Side-chain changes in a nanobody directed at ribosomal protein uL24

The target was the bacterial large ribosomal subunit protein uL24.

Target sequence: MARLKSGDTVEVISGAEKGKRGKVLNVDLGSGRVTVQGVNMVYKHLRKSQKHPQGGRIQLESGVDISNVMLIDPKDGKPTRVRMEIDGNGKKVRVSSRSGEPV

Starting nanobody, numbered sequentially along the chain: EVQLVESGGGVVQPGRSLRLSCAASGFTISKYNMHWVRQAPGKGLEWIGNINKFGGTLYNPSLKSLVTISRDDSTNTLYLQMNSLRAEDTAIYYCARIDYPFGPDDDPHASWGKGTLVTVSS

Predicted structure:
Amino acid sequence: MARLKSGDTVEVISGAEKGKRGKVLNVDLGSGRVTVQGVNMVYKHLRKSQKHPQGGRIQLESGVDISNVMLIDPKDGKPTRVRMEIDGNGKKVRVSSRSGEPV
Amino acid sequence: EVQLVESGGGVVQPGRSLRLSCAASGFTISKYNMHWVRQAPGKGLEWIGNINKFGGTLYNPSLKSLVTISRDDSTNTLYLQMNSLRAEDTAIYYCARIDYPFGPDDDPHASWGKGTLVTVSS
Repeated sequence: MARLKSGDTVEVISGAEKGKRGKVLNVDLGSGRVTVQGVNMVYKHLRKSQKHPQGGRIQLESGVDISNVMLIDPKDGKPTRVRMEIDGNGKKVRVSSRSGEPV
Repeated sequence: EVQLVESGGGVVQPGRSLRLSCAASGFTISKYNMHWVRQAPGKGLEWIGNINKFGGTLYNPSLKSLVTISRDDSTNTLYLQMNSLRAEDTAIYYCARIDYPFGPDDDPHASWGKGTLVTVSS
């Protein structure tokens, strides 16, 4: 099946962040998680080092389960599943199952 | 090796503006999410904001009206514009490449610059 990639616009479809939208920043297929700009903002501890012996907390996006997000159909702006198709040039494209439009 | 070098700090009067620079080497800045963080005397790190690899920015809400983050991909340089500086903005300012944690228990890994000191004399 088609997979998410960096730069995609997604909506969170379940969990505490449901309804939020943003661009995919990073995808980790090994853990099955994705970071989405502005989604799941948490404070994380930065590790202490010789340069920063105090360390500290920063706010950043933490990963959400990839199954909790869906791509946005470009035609109607709603979350959609996707499929792979072959375009007129023989290249694979990712299209919305709702509209058939490239996503 | 990854290197980040901040510059542009110094003593400024309250109400003035200042632009800090962060020259990056050892990696392409536009392929990463880049952050500005500051540490005031006796305090922990305070996140200022970031710029993602697509040029989108996100700011600490308490600082949003005072700061702008940008970058110049041709010079591999990150910028922090600060306006209407106050004494409480006195801090060491760091740029950082911070790898996002994917799991709930993961800690971020950061590559830091040495920082540049900004002193707002009041």

All structures and binding outcomes described here were predicted by computer, and none was measured.

The first variant, F102G, registered about the same predicted affinity as the starting nanobody, which remained the working design. In the binder's CDR3 loop, Phe102 had rested against target Asn26, Val27, Asp28, Arg33 and Thr35. Glycine made no lasting contact, and binder Tyr100 also lost its packing on target Leu25 and Thr35. Despite its broad footprint, the ring apparently contributed little overall.

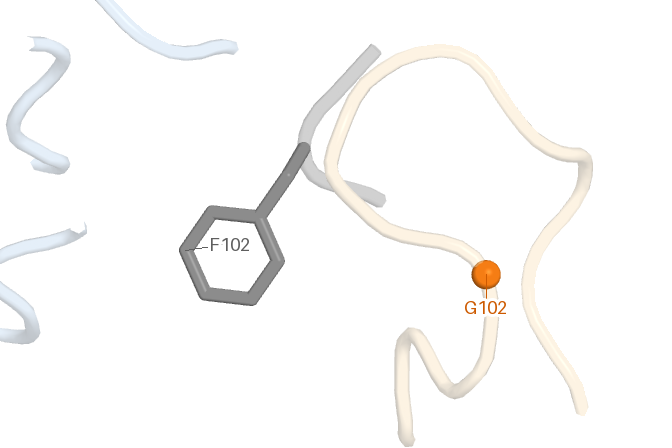
F102G, with the earlier binder laid onto the new pose; close-ups show old side chains in gray, new ones in orange and any target residues in blue. Only one of the repeated predictions is pictured each time, with dashes for its possible hydrogen bonds; the description keeps to bonds found in a majority of the models.

The predicted effect of F54N/I98M/Y100L on binding was unfavorable. In CDR2, Phe54 had lain against target Ser6, Gly7 and Lys23. In CDR3, Ile98 had met target Leu46 and Ile58, while Tyr100 had covered target Leu25 and Thr35 and hydrogen-bonded to Glu61. The variant could not be placed reliably on the target. Loss of aromatic surface was a plausible cause, although no single change could be blamed.

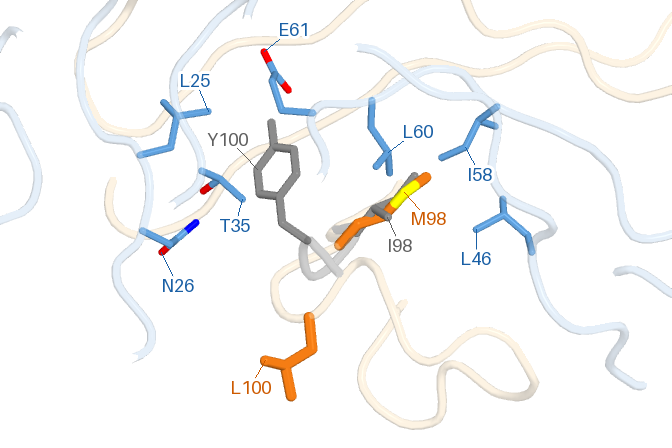
Y100L and I98M laid onto the earlier pose, near target Leu25, Thr35, Leu46, Ile58 and Glu61.

With F102Y, the binder was predicted to grip the target about as well as before, and the change was not kept. Tyrosine gave up the phenylalanine's packing and only grazed target Gly63. Like the glycine variant, it suggested that ring packing at this position was dispensable.

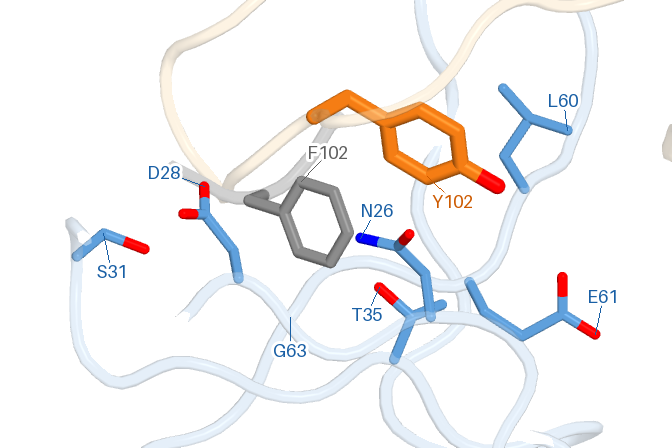
F102Y, with target residues including Asn26, Asp28, Thr35 and Gly63.

P101L gave what was likely a better binder in the model, and it became the working design. Pro101 in CDR3 had touched target Lys44 and Leu60 and shared a main-chain hydrogen bond with Gly63. Leucine preserved these contacts, reached target Ser62 and added a backbone hydrogen bond to Thr35, although binder Leu45 lost its packing against target Gly56. The larger aliphatic side chain, or the freer backbone, may have fitted this surface more closely.

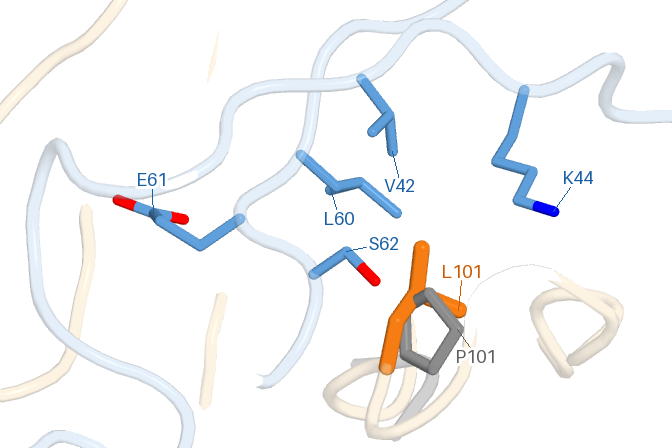
P101L beside target Val42, Lys44, Leu60, Glu61 and Ser62.

As a result of G56D/F102L/G103R, predicted affinity rose, and all three changes were carried forward. In CDR2, Asp56 hydrogen-bonded to target Gln37, which glycine had only brushed. Leu102 covered less of the target than phenylalanine but retained the contact with Asp28 and the backbone hydrogen bonds to Arg33 and Gly63 present in the preceding design. Arg103 lay against target Arg33 despite their like charges, where glycine had made little contact. The new hydrogen bond or the added packing could have helped, but their effects were not separated.

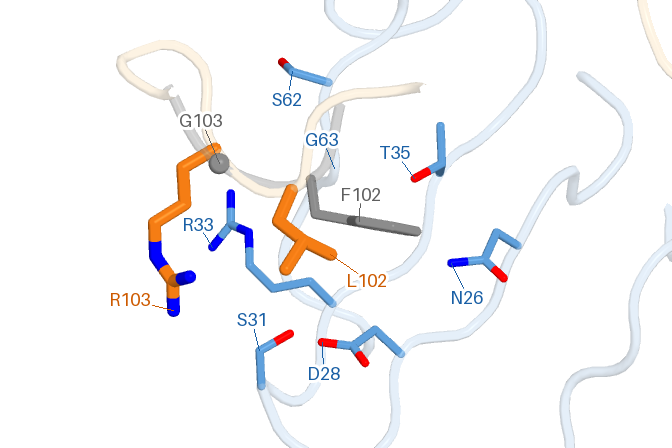
F102L and G103R, with target residues including Asp28, Arg33, Ser62 and Gly63.

The binder carrying K53W/Y100L/D105E fell far short of the working design in predicted binding. Lys53 in CDR2 had hydrogen-bonded to target Ser6 and the backbone of Leu25. Binder Tyr100 had covered target Leu25, Thr35 and Glu61, whereas Asp105 had scarcely reached target Lys44. No dependable pose emerged. Both variants containing Y100L thus fared poorly, which hinted at a need for the tyrosine without proving it.

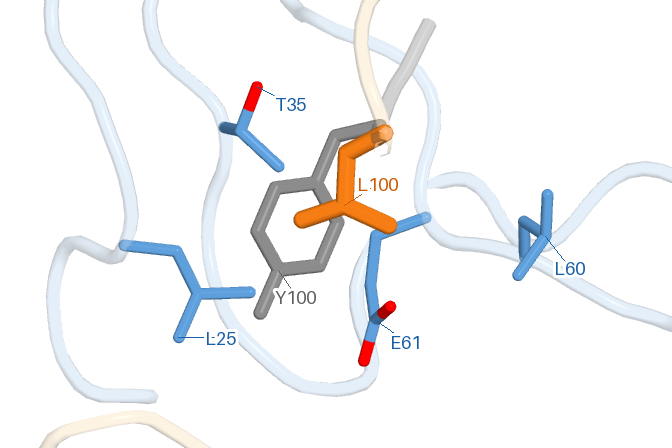
Y100L beside target Leu25, Thr35, Leu60 and Glu61.

For K53L/D99E/L102F, predicted affinity was sharply down. Leucine could not supply the side-chain hydrogen bonds of binder Lys53, and glutamate lengthened Asp99, a CDR3 residue in marginal contact with target Leu60. Phenylalanine had already been tolerated at position 102, next to target Asp28. Because the variant's placement was uncertain, its contacts could not reveal which change or combination was responsible.

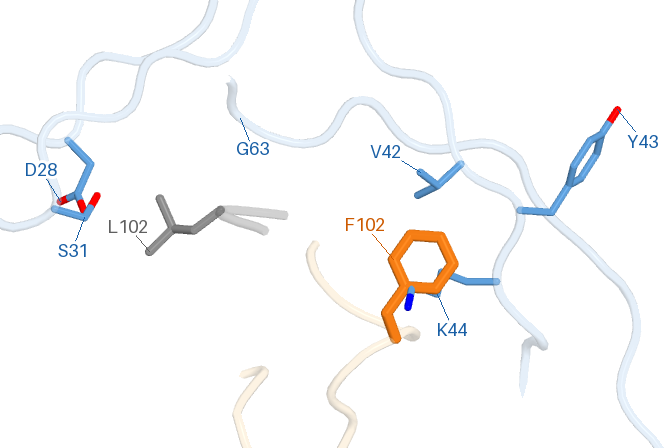
L102F laid onto the earlier pose, with target residues including Asp28, Ser31 and Gly63.

The computed effect of L101D on binding was strongly unfavorable. Binder Leu101 had nestled against target Lys44, Leu60 and Ser62, with main-chain hydrogen bonds to Glu61 and Gly63. With aspartate, the model found no convincing arrangement. A nearby lysine might seem to invite an acid, but this site probably presented mostly hydrocarbon, against which a carboxylate would be costly to strip of water.

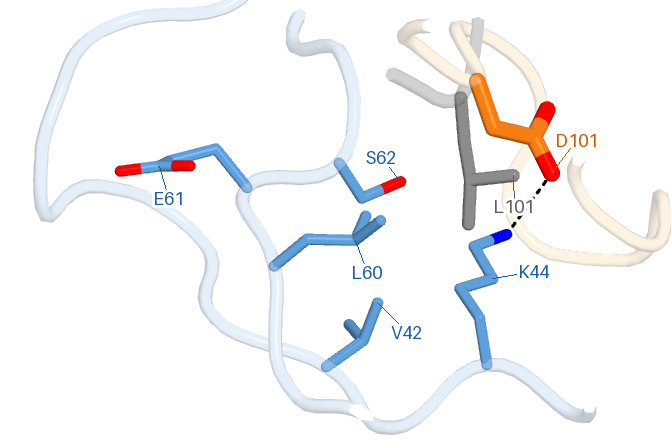
L101D, with target residues including Lys44, Leu60 and Ser62.

With D99V, the binder was expected to hold the target less well. Its Asp99 had only skimmed target Leu60, and valine made no persistent contact. On either side, Ile98 lost target Ile58 and Tyr100 exchanged target Glu61 for Asn26, while framework Tyr94 lost target Lys48. The aspartate may therefore have helped indirectly, by shaping CDR3.

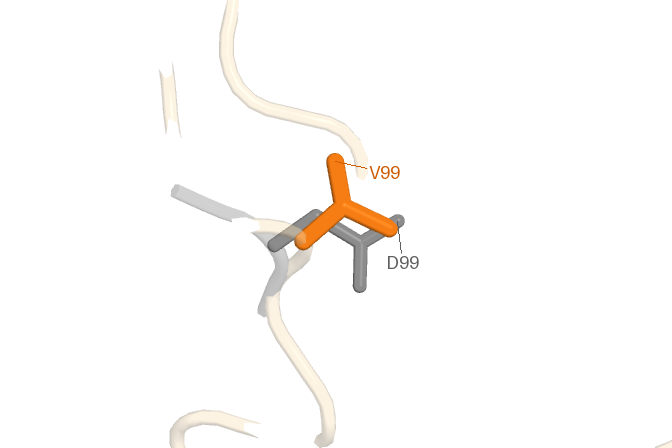
D99V, with no target residue near enough to be drawn.

L101Y made what was likely a far poorer binder than the working design in the model. Tyrosine still met target Lys44, Leu60 and Ser62 and even reached Val42, but the main-chain hydrogen bonds to target Glu61 and Gly63 disappeared. The bulky ring probably held the loop's backbone away from its partners, a cost that extra packing did not repay.

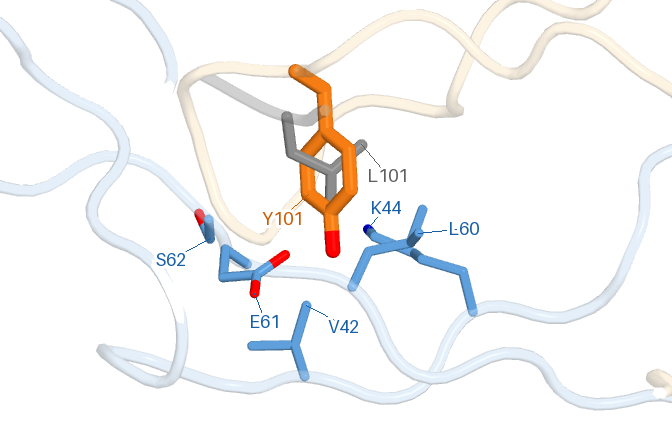
L101Y among target Val42, Lys44, Leu60, Glu61 and Ser62.

After D56K, predicted affinity was essentially neither gained nor lost, and the binder kept Asp56. Lysine gave up the hydrogen bond to target Gln37, but binder Asn52 formed one to the same residue. This exchange may have compensated, and the tolerance of a reversed charge suggested that position 56 did not require an acid.

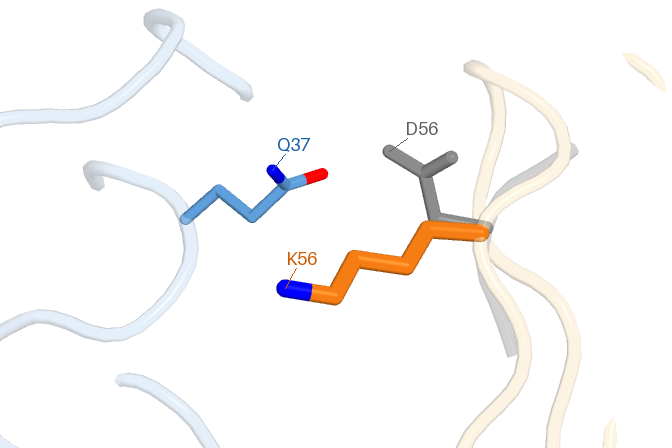
D56K beside target Gln37.

The variant carrying F54L roughly matched the working design in predicted binding and was not adopted. Leucine maintained the phenylalanine's contacts with target Lys23 and Leu25 but not those with Gly7 and Val24. Elsewhere, binder His35 replaced Ile98 against target Ile58. A smaller hydrophobic side chain appeared sufficient at this CDR2 position.

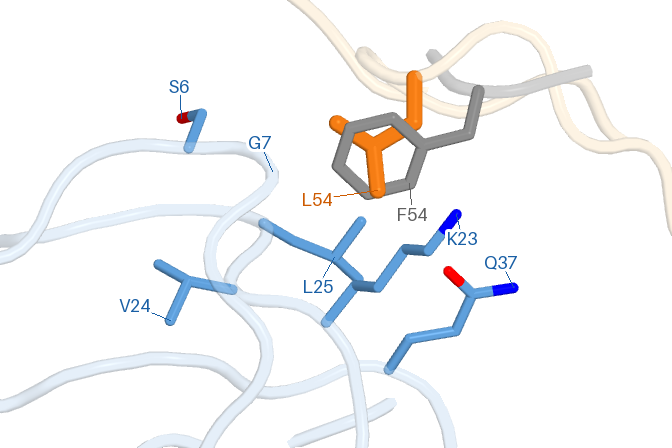
F54L, with target residues including Gly7, Lys23, Val24 and Leu25.

R103E/P104S/D106N registered a steep drop in predicted affinity. Binder Arg103 had leaned on target Arg33, Pro104 had touched target Ser62, and the backbones of Pro104 and Asp106 had hydrogen-bonded to target Lys44. The variant had no trustworthy pose. Although glutamate offered Arg33 an opposite charge, any benefit was outweighed, perhaps because the changes together disturbed the loop facing Lys44.

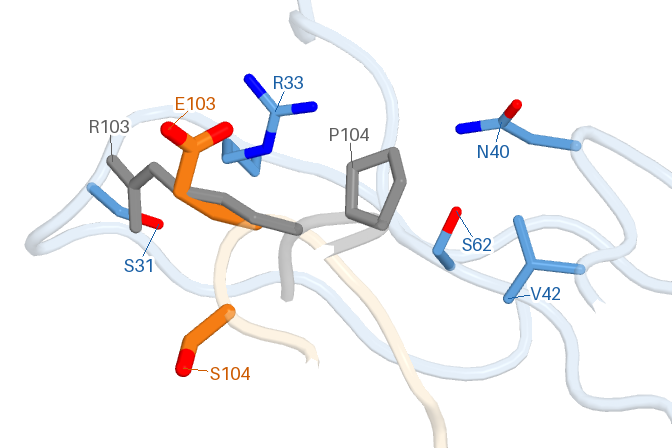
R103E and P104S laid onto the earlier pose, near target Ser31, Arg33, Asn40, Val42 and Ser62.

The predicted effect of K53L/L101P on binding was favorable, and this variant became the working design. Binder Leu53 stayed against target Leu25 without the lysine's hydrogen bonds. The restored Pro101 retained target Leu60, Ser62 and the main-chain bond to Gly63, but lost Lys44 and the bond to Glu61. Binder Phe54 gained packing on target Gln37, as did framework Trp112 on target Arg47.

These contacts did not clearly explain the gain. Leucine had earlier outperformed proline at position 101, and K53L had appeared in a much poorer variant, so the value of each change may have depended on the surrounding sequence.

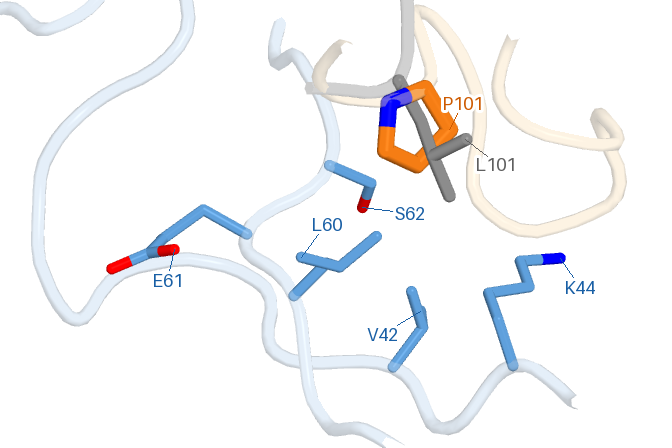
L101P beside target Val42, Lys44, Leu60, Glu61 and Ser62.

With P101V/D107E/P108R, the binder was predicted to grip the target far less well. Val101 kept the bond to target Gly63 but traded Leu60 for Lys44, and position 107 made no lasting contact before or after. Binder Pro108 had rested on target Lys44 and Leu60; arginine lost Leu60 and hydrogen-bonded to the backbone of target His45. Framework Leu45 also lost target Lys48 and its main-chain bond to Gly56. Removing the prolines may have loosened CDR3, and a positive charge near Lys44 may have added to the cost.

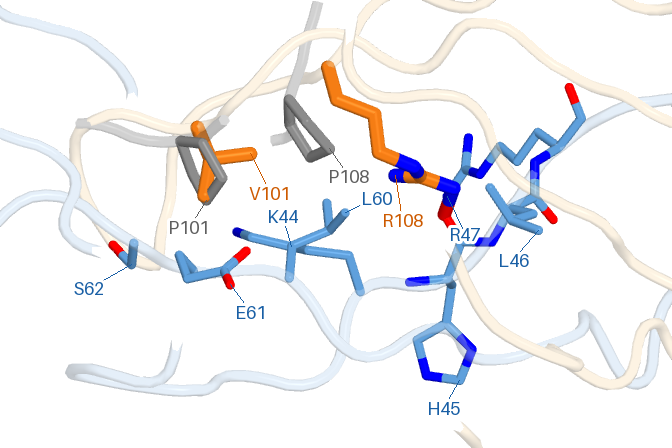
P101V and P108R, with target residues including Lys44, His45, Leu60 and Ser62.

P104A alone was predicted to make a far poorer binder than the working design. Proline's backbone hydrogen bond to target Lys44 and its packing against Ser62 gave way to a glancing contact with Lys44. The binder shifted on the target, parting its Leu53 from target Leu25 and its Phe54 from target Gln37. Such distant effects suggested that the proline ring fixed a loop shape on which the wider interface depended.

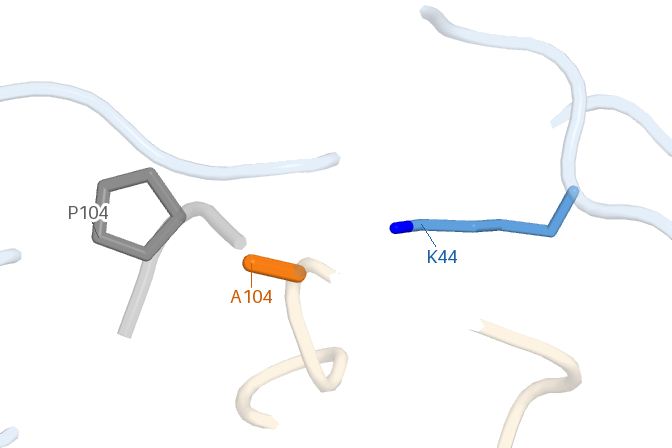
P104A near target Lys44, with the earlier binder laid onto the new pose.

As a result of P104G/P108D, much predicted affinity was lost. Binder Gly104 retained the backbone bond to target Lys44 but not the contact with Ser62. Asp108 left target Lys44 and Leu60 and only grazed Arg47. The pose moved again, and framework Val37 and Leu45 lost target Leu46 and Lys48, respectively. Preserving the hydrogen bond was evidently insufficient, consistent with a role for the prolines' rigidity and nonpolar surface.

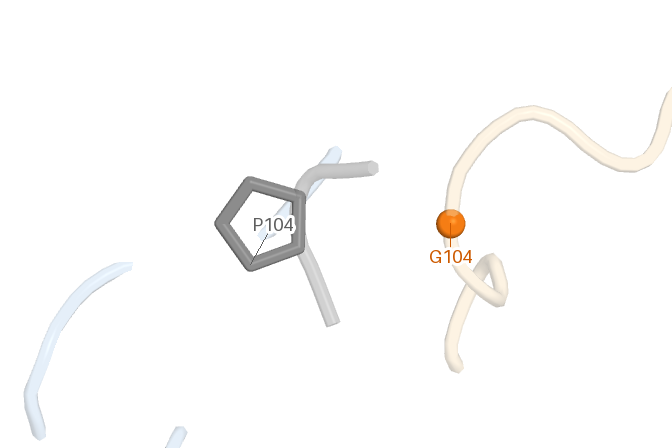
P104G, with the earlier binder laid onto the new pose and no target residue near enough to be drawn.

The best design overall was the one produced by K53L/L101P, and its predicted binding was far better than that of the starting nanobody. Because position 101 had returned to proline, it differed from the start by K53L/G56D/F102L/G103R. Its interface was modelled with confidence.

Final sequence: EVQLVESGGGVVQPGRSLRLSCAASGFTISKYNMHWVRQAPGKGLEWIGNINLFGDTLYNPSLKSLVTISRDDSTNTLYLQMNSLRAEDTAIYYCARIDYPLRPDDDPHASWGKGTLVTVSS

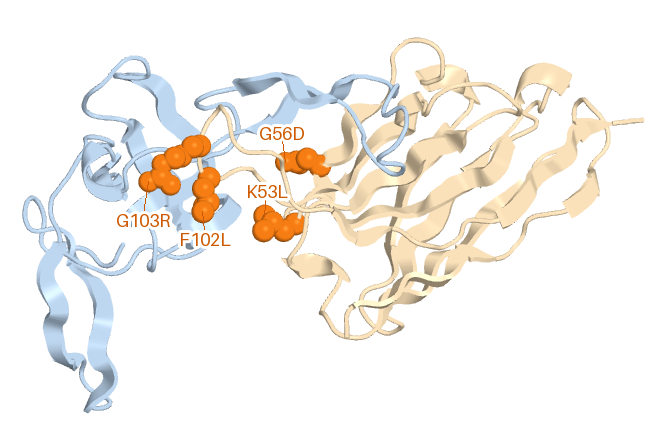
The whole final complex, with the target in pale blue, the binder in pale orange and side chains that differ from the start as orange spheres.

For this target, the predictions favored a well-shaped CDR3 whose backbone hydrogen-bonded to target Arg33, Lys44 and Gly63. The clearest side-chain preferences in the binder were proline at 104, a compact nonpolar residue at 101 (proline or leucine, depending on context) and aspartate over valine at 99. Tyr100 against target Leu25, Thr35 and Glu61, and Pro108 against target Lys44 and Leu60, also appeared worth keeping, although they were changed only alongside other residues.

Around this loop, the favored design placed hydrophobic CDR2 residues at 53 and 54 against target Leu25, with either phenylalanine or leucine serving at 54. Framework Val37, Leu45, Trp47, Tyr94 and Trp112 covered target Leu46 to Lys48 and Ile58, but were never varied. Binder positions 56 and 102 tolerated quite different side chains. The predictions argued against an acid or a bulky aromatic ring at 101, against replacing Pro104, and against gaining side-chain contact at the expense of the loop's backbone hydrogen bonds.